# A helical minibinder against a DM2 domain-containing protein

The target, a DM2 domain-containing protein from a viral metagenome: MSTPDFDTTIQASEPQEVDQLNDPTQIVYPPHIQKFQDKMDFMKQRLLANKKDADDTLNDFKQLERAFEKAIKKMVKKSSKPKKPRKPSGFALPVPVSTELCEFMGLEPGTHIPRTDVTKRLMTYIAENKLQNPEKKSIIIPNEPLLRILGDEVKDVLLTHFTIQKYINKHFLKRQSVDDAPANTVV

The starting binder, 68 residues long: DDEDLVEVMRKLIKFMKRLLKRNSEDDFEVFEVAFSLLLDIIEYVAEEKDDDEKAEEMFEIMIEELTQ

Structure prediction before any mutation:
Amino acid sequence: MSTPDFDTTIQASEPQEVDQLNDPTQIVYPPHIQKFQDKMDFMKQRLLANKKDADDTLNDFKQLERAFEKAIKKMVKKSSKPKKPRKPSGFALPVPVSTELCEFMGLEPGTHIPRTDVTKRLMTYIAENKLQNPEKKSIIIPNEPLLRILGDEVKDVLLTHFTIQKYINKHFLKRQSVDDAPANTVV
Amino acid sequence: DDEDLVEVMRKLIKFMKRLLKRNSEDDFEVFEVAFSLLLDIIEYVAEEKDDDEKAEEMFEIMIEELTQ
């Protein structure tokens, strides 16, 4: 069976048949019919790319799933005893937040809240108020209330679900006597 | 164990980046759950493993990976 190799001879314009070397018919189409073929090919290529992208996404999830199953097994096996209560300190402990952030979140002024909870509430706020660029969901377009707590500097930066954390950080106040009272300030 | 959780975090971030590149409204709910899980893992390291330094390291890695 004669199946000539795909020839890379590419012509600038007018030439027909750029890919027909893989096709045993090798038909040269008139321009108006070639337009149909070009549109069919475009649609096919777009649909094939969408399918590949979905497959790649699932493959990434399967890799995540395997890593998580391994980690979970170790967490369950090593979680034999509850840890003693921690002293208030560090990243996950509630911290005082600014009055502005409290008002934004609908909390009483002087509220202490963990940084991770602030982040989670912020993500929910962005979703519920549809503050994402509809053409590129990784980009956040702040509304007036959100802009007030982020500051004017965010007008000059690419704001995403992750970079927004840098601009929230100023609203976490330094822990003083309130959080340290049980642990004795001598530390 | 801590290296296992960092590996989970990196794969989760890769998956989240892929979801955002797809720019599909159907995938956004999955992205929200994935982000919540990422924060839960960091919180677990800080609270249950009592390792604030690791939790801060993981949070910084998250920021660096997601800003690229």

The site includes a helical stretch of the target, where binder helix 1 meets nonpolar Phe61, Leu64 and Phe68 beside acidic Asp60. Binder helices 2 and 3 reach further target patches around Phe91, Met123 and Phe162. The structures and outcomes alike are computational predictions, and none has been measured by experiment.

Each round modifies the parent sequence, meaning the best design so far, and is compared with it.

## Binder loops and helix ends

Round 1 puts glycine in place of binder Asp50, and the ranking is essentially unchanged. This loop aspartate only grazes target Lys83 and Arg86, so its charge probably contributes little here. Glycine has no lasting contact, although a backbone hydrogen bond appears between binder Ala46 and target Ser89. The parent sequence stays.

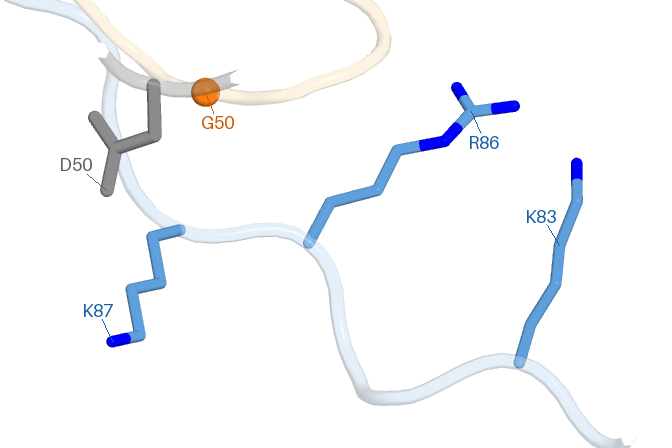
Glycine in place of binder Asp50, with the old residue gray, the new one orange, and target Lys83, Arg86 and Lys87 blue. Throughout, dashed lines are the polar contacts of just the one model drawn; a bond that most other predictions lack is treated as absent in the text.

In round 2, lysine in place of binder Arg22 and asparagine in place of Asp51 score about level with the parent sequence, and neither is kept. Arginine rests against target Ala54 and Thr57, whereas lysine hydrogen-bonds to Thr57, plausibly an even exchange. Neither side chain at binder position 51 engages the target consistently.

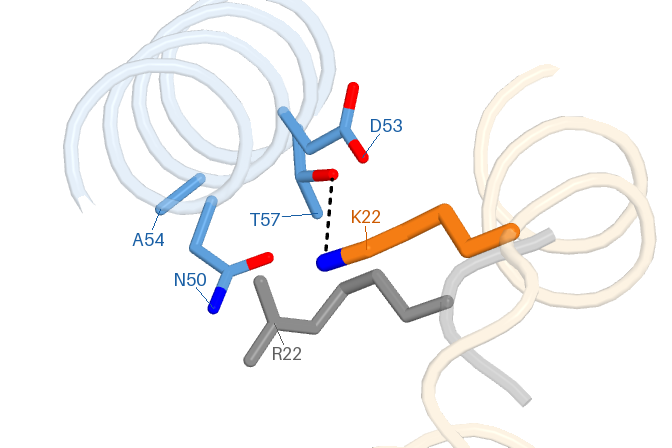
Lysine in place of binder Arg22, with target Asn50, Asp53, Ala54 and Thr57.

Round 3 tries histidine in place of binder Asp1 and serine in place of Glu47, with no clear predicted gain or loss. The first residue only skims target Lys74 in either form. The short serine gives up most of the glutamate's contact with target Ala92, apparently at little cost. Both replacements are dropped.

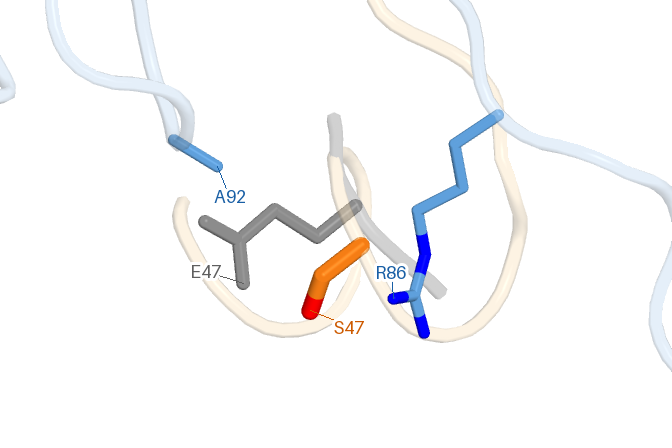
Serine in place of binder Glu47, with target Arg86 and Ala92.

## The Phe162 patch and the target's polar margins

Round 4 combines isoleucine in place of binder Phe35 with asparagine in place of Leu66. The calculation shows no real preference, so the parent sequence stands. The phenylalanine ring spans target Thr119, Met123 and His161, while the smaller isoleucine reaches only Met123. Asparagine preserves the leucine's contact with target Phe162, which binder Met62 now also meets. A level result for a pair can conceal opposing effects.

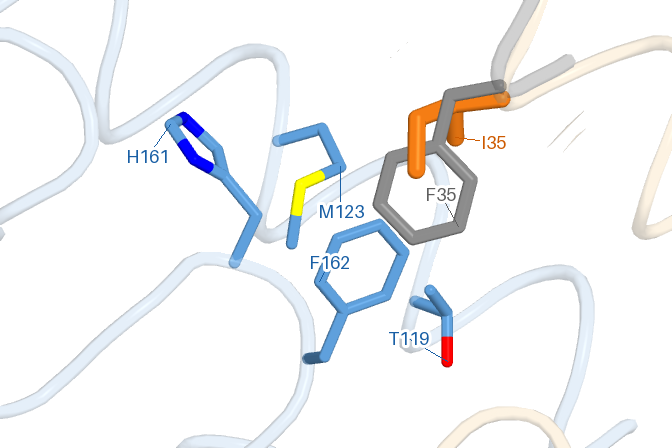
Isoleucine in place of binder Phe35, with target Thr119, Met123, His161 and Phe162.

With arginine in place of binder Lys14 and glutamine in place of Arg22, round 5 ranks about the same and is set aside. Arginine conserves the positive charge at position 14 and its salt bridge to target Asp60. Glutamine hydrogen-bonds to target Thr57 as lysine did, suggesting that binder position 22 accepts various flexible polar side chains.

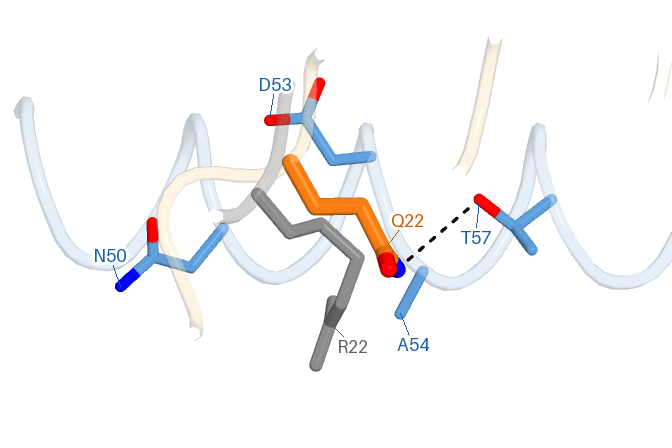
Glutamine in place of binder Arg22, near target Asn50, Asp53, Ala54 and Thr57.

Round 6, threonine in place of binder Asp50, is roughly neutral by the score. Threonine lies against target Arg86, and binder Glu48 gains a salt bridge to target Lys83. Added contacts do not always move the ranking, and the aspartate remains.

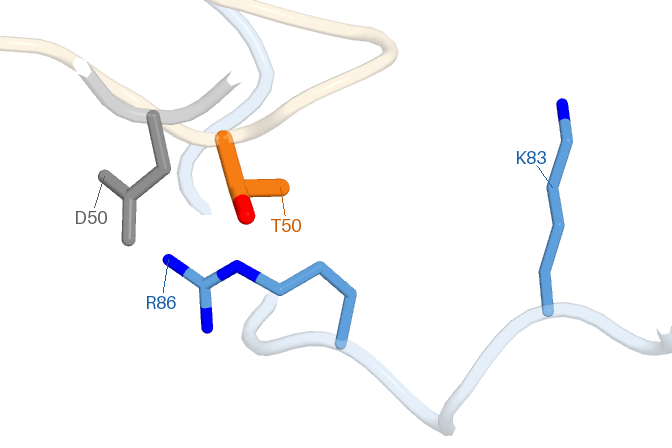
Threonine in place of binder Asp50, beside target Lys83 and Arg86.

Round 7 tests asparagine in place of binder Leu66 alone, and it is predicted to strengthen binding. Both side chains touch target Phe162, so the local contact does not explain the gain. Elsewhere, binder Glu29 meets target Phe42, and binder Ala46 and Asp52 form hydrogen bonds with target Ser89. Asn66 enters the parent sequence. By inference, isoleucine at binder position 35 offset this benefit in round 4.

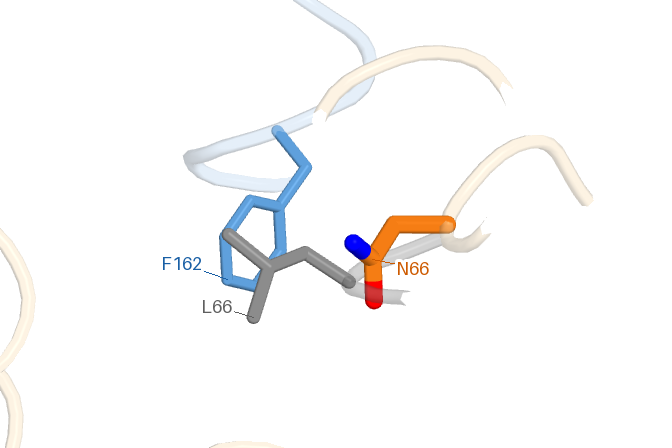
Asparagine in place of binder Leu66, beside target Phe162.

## Where binder helices 1 and 2 meet the target

Round 8 introduces tyrosine in place of binder Asn23 and leucine in place of Ala55, a pair disfavored by the calculation. The asparagine hydrogen-bonds to the backbone of target Glu135 and Lys137. Tyrosine instead lies against target Arg46, the binder shifts on the target, and binder Glu25 loses its salt bridge to target Lys137. Binder position 55 touches target Phe91 either way. Loss of a polar loop anchor is a plausible cause, but neither replacement is isolated, and both are discarded.

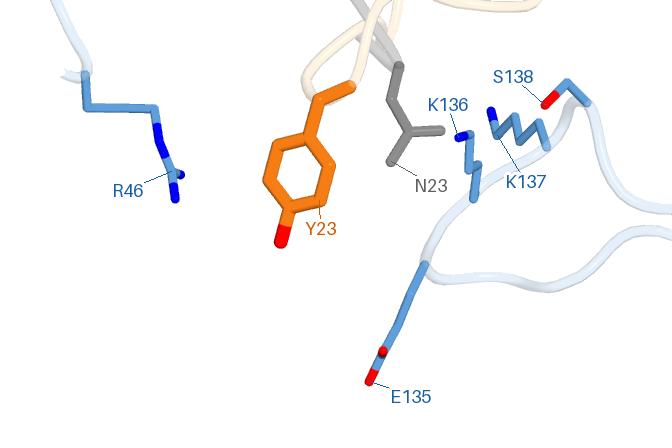
Tyrosine in place of binder Asn23, with target Arg46 and Glu135 through Ser138.

In round 9, histidine in place of binder Arg18 and asparagine in place of Asp26 give a predicted loss. The long, charged arginine forms salt bridges with target Asp56 and Asp60, whereas the shorter, mostly neutral histidine offers just a hydrogen bond to Asp60. Binder position 26 also loses a backbone hydrogen bond with target Asn50. Either change could be responsible, and the parent sequence is retained.

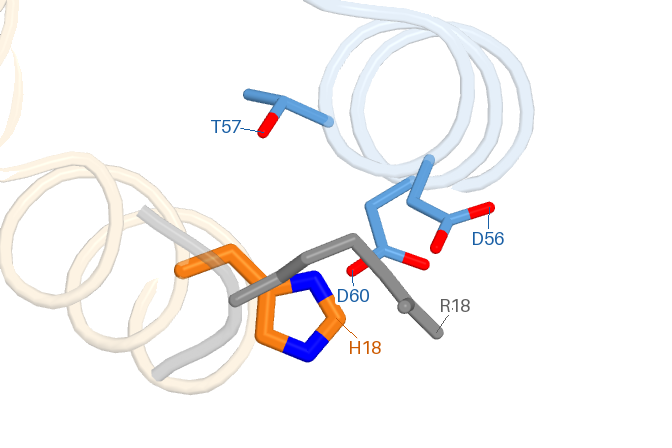
Histidine in place of binder Arg18, with target Asp56, Thr57 and Asp60.

Round 10 has arginine in place of binder Glu25 and lysine in place of Leu37, and it ranks far lower. The charge reversal at position 25 turns a salt bridge with target Lys137 into a meeting of positive charges. The leucine nestles against target Phe36, Lys39 and Met40, but lysine finds no stable partner there, probably because its charge suits neither the nonpolar residues nor the target's own lysine. The two effects cannot be separated, and neither replacement is kept.

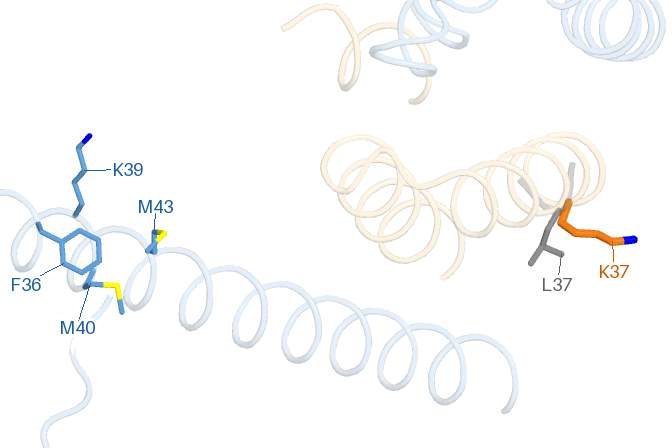
Lysine in place of binder Leu37, with target Phe36, Lys39, Met40 and Met43.

Tyrosine in place of binder Arg22, in round 11, is inferior by the score. In the current parent sequence, arginine pairs with target Asp55 and touches Thr57, while tyrosine merely brushes target Asp53, Ala54 and Thr57. Since neutral glutamine was tolerated earlier, lost charge is unlikely to be the whole reason. The rigid ring may be unable to keep the Thr57 contact that the flexible side chains share. Arginine stays.

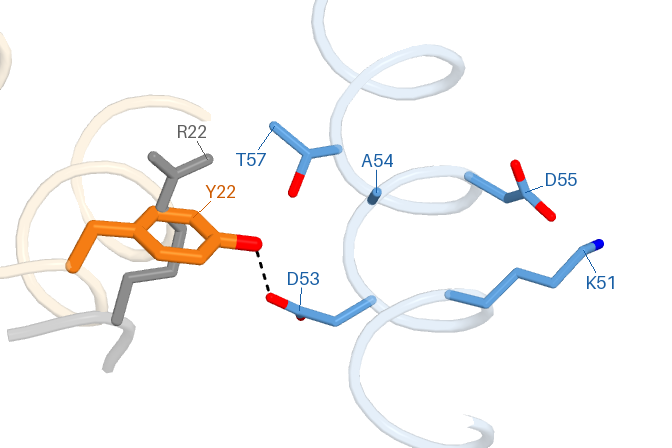
Tyrosine in place of binder Arg22, with target Asp53, Ala54, Asp55 and Thr57.

## Along the target's helical faces

Round 12 brings threonine in place of binder Val33 and tyrosine in place of Glu47. The pair is favored by the calculation and carried forward. Threonine, similar in shape to valine, keeps the contacts with target Lys39, Phe42 and Met43. Tyrosine trades target Ala92 for Arg86, whose positive group can suit an aromatic ring. Binder Leu20 also gains contact with target Lys137, and binder Phe28 with target Ala127. Neither replacement can be credited alone.

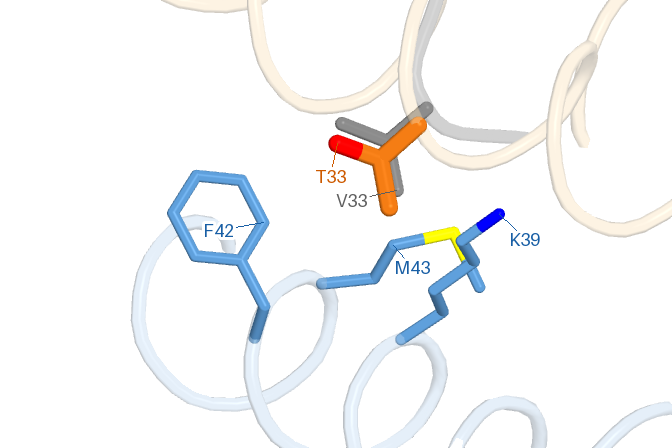
Threonine in place of binder Val33, with target Lys39, Phe42 and Met43.

In round 13, the design with histidine in place of binder Phe28 and glutamate in place of Lys49 ranks higher and becomes the parent sequence. The lysine sits near target Lys78, and glutamate converts that like-charge encounter into a salt bridge. Histidine loosens the contact with target Ala127, and binder Tyr47 leaves target Arg86. The improved charge match is an appealing explanation, though it is not tested separately.

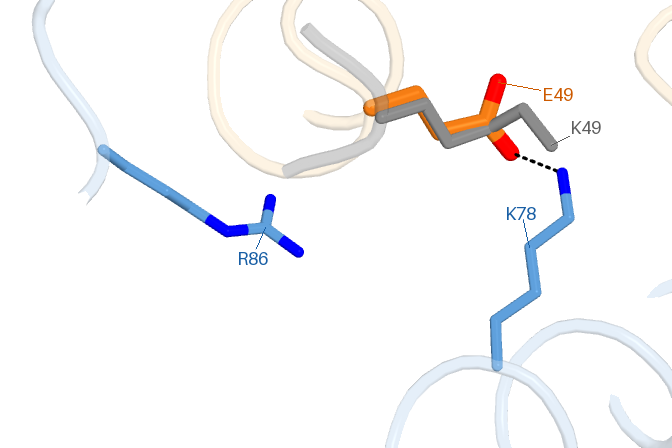
Glutamate in place of binder Lys49, with target Lys78 and Arg86.

Round 14 puts phenylalanine in place of binder Lys11 and arginine in place of Tyr44, which together are predicted to weaken binding greatly. Phenylalanine meets target Gln63, Leu64 and Ala67, as lysine did, although nearby binder Phe15 moves off target Leu47 and Thr57. Arginine retains target Met75 but loses the tyrosine's contacts with target His32 and Phe36. Lost aromatic packing and a disturbed helix 1 may both contribute. The pair is discarded.

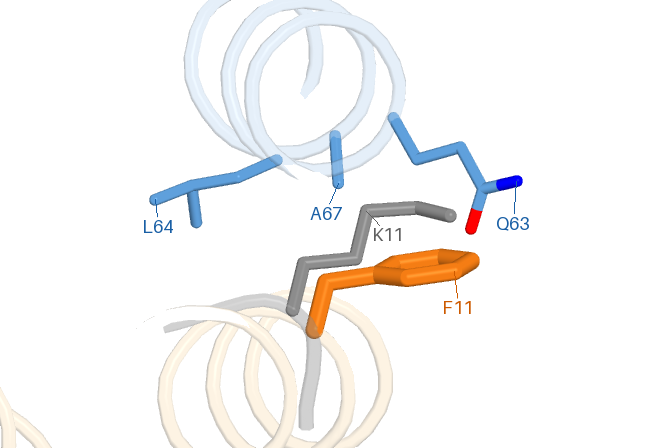
Phenylalanine in place of binder Lys11, with target Gln63, Leu64 and Ala67.

Leucine in place of binder Glu32, in round 15, is superior by the score and is kept. Glutamate scarcely reaches target Ala127, whereas leucine settles against both Met123 and Ala127. This nonpolar patch probably suits a hydrocarbon side chain, which can be buried without stripping water from a charge. Binder Leu37 and Ile41 also gain contact with target Phe68.

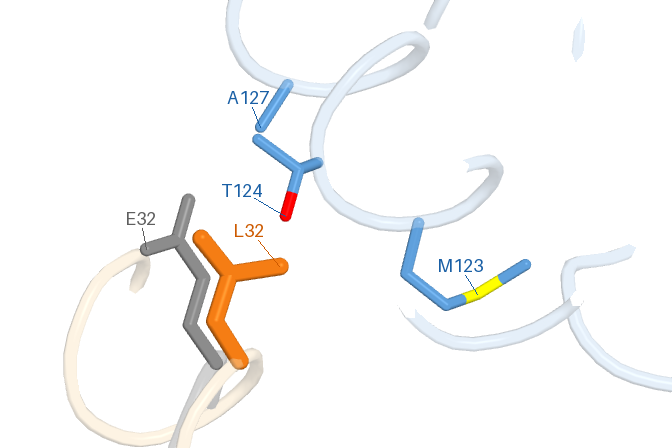
Leucine in place of binder Glu32, with target Met123, Thr124 and Ala127.

## The whole interface

The best design ranks far higher than the start and carries His28, Leu32, Thr33, Tyr47, Glu49 and Asn66.

Its sequence: DDEDLVEVMRKLIKFMKRLLKRNSEDDHEVFLTAFSLLLDIIEYVAYEEDDDEKAEEMFEIMIEENTQ

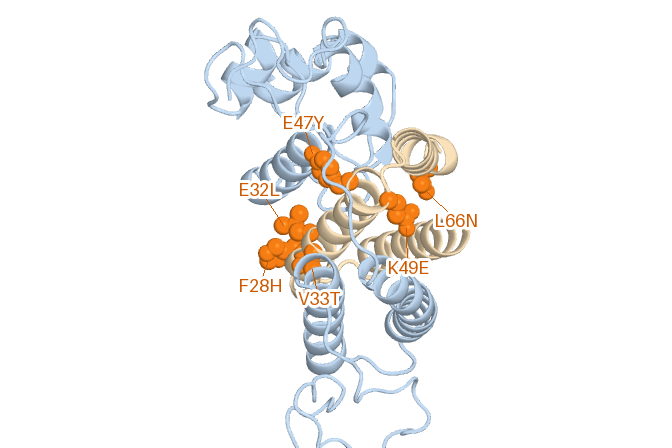
The final complex, with the target pale blue, the binder pale orange, and side chains that differ from the start as orange spheres.

The predictions favor nonpolar packing along binder helix 2: Leu32 and aromatic Phe35 against target Met123, and binder Leu37 and aromatic Tyr44 against target Phe36. Binder Val8, Leu12 and Phe15 cover the target helix around Leu64, and binder Ile42 and Phe59 meet target Phe91, although these positions were never varied.

Around this packing, the calculation prefers complementary polar groups: binder Arg18 facing target Asp56 and Asp60, binder Glu49 facing target Lys78, a flexible polar side chain at binder position 22, and binder Asn23 by the target's Lys137 loop. Binder Asn66 is favored on its own for unclear reasons, while His28, Thr33, Tyr47 and Glu49 have support only within pairs.

The predicted losses, mostly from paired replacements, argue against putting charges at binder positions 37 and 44, bulky rings at 22 and 23, a short side chain at 18, or a positive charge beside target Lys137.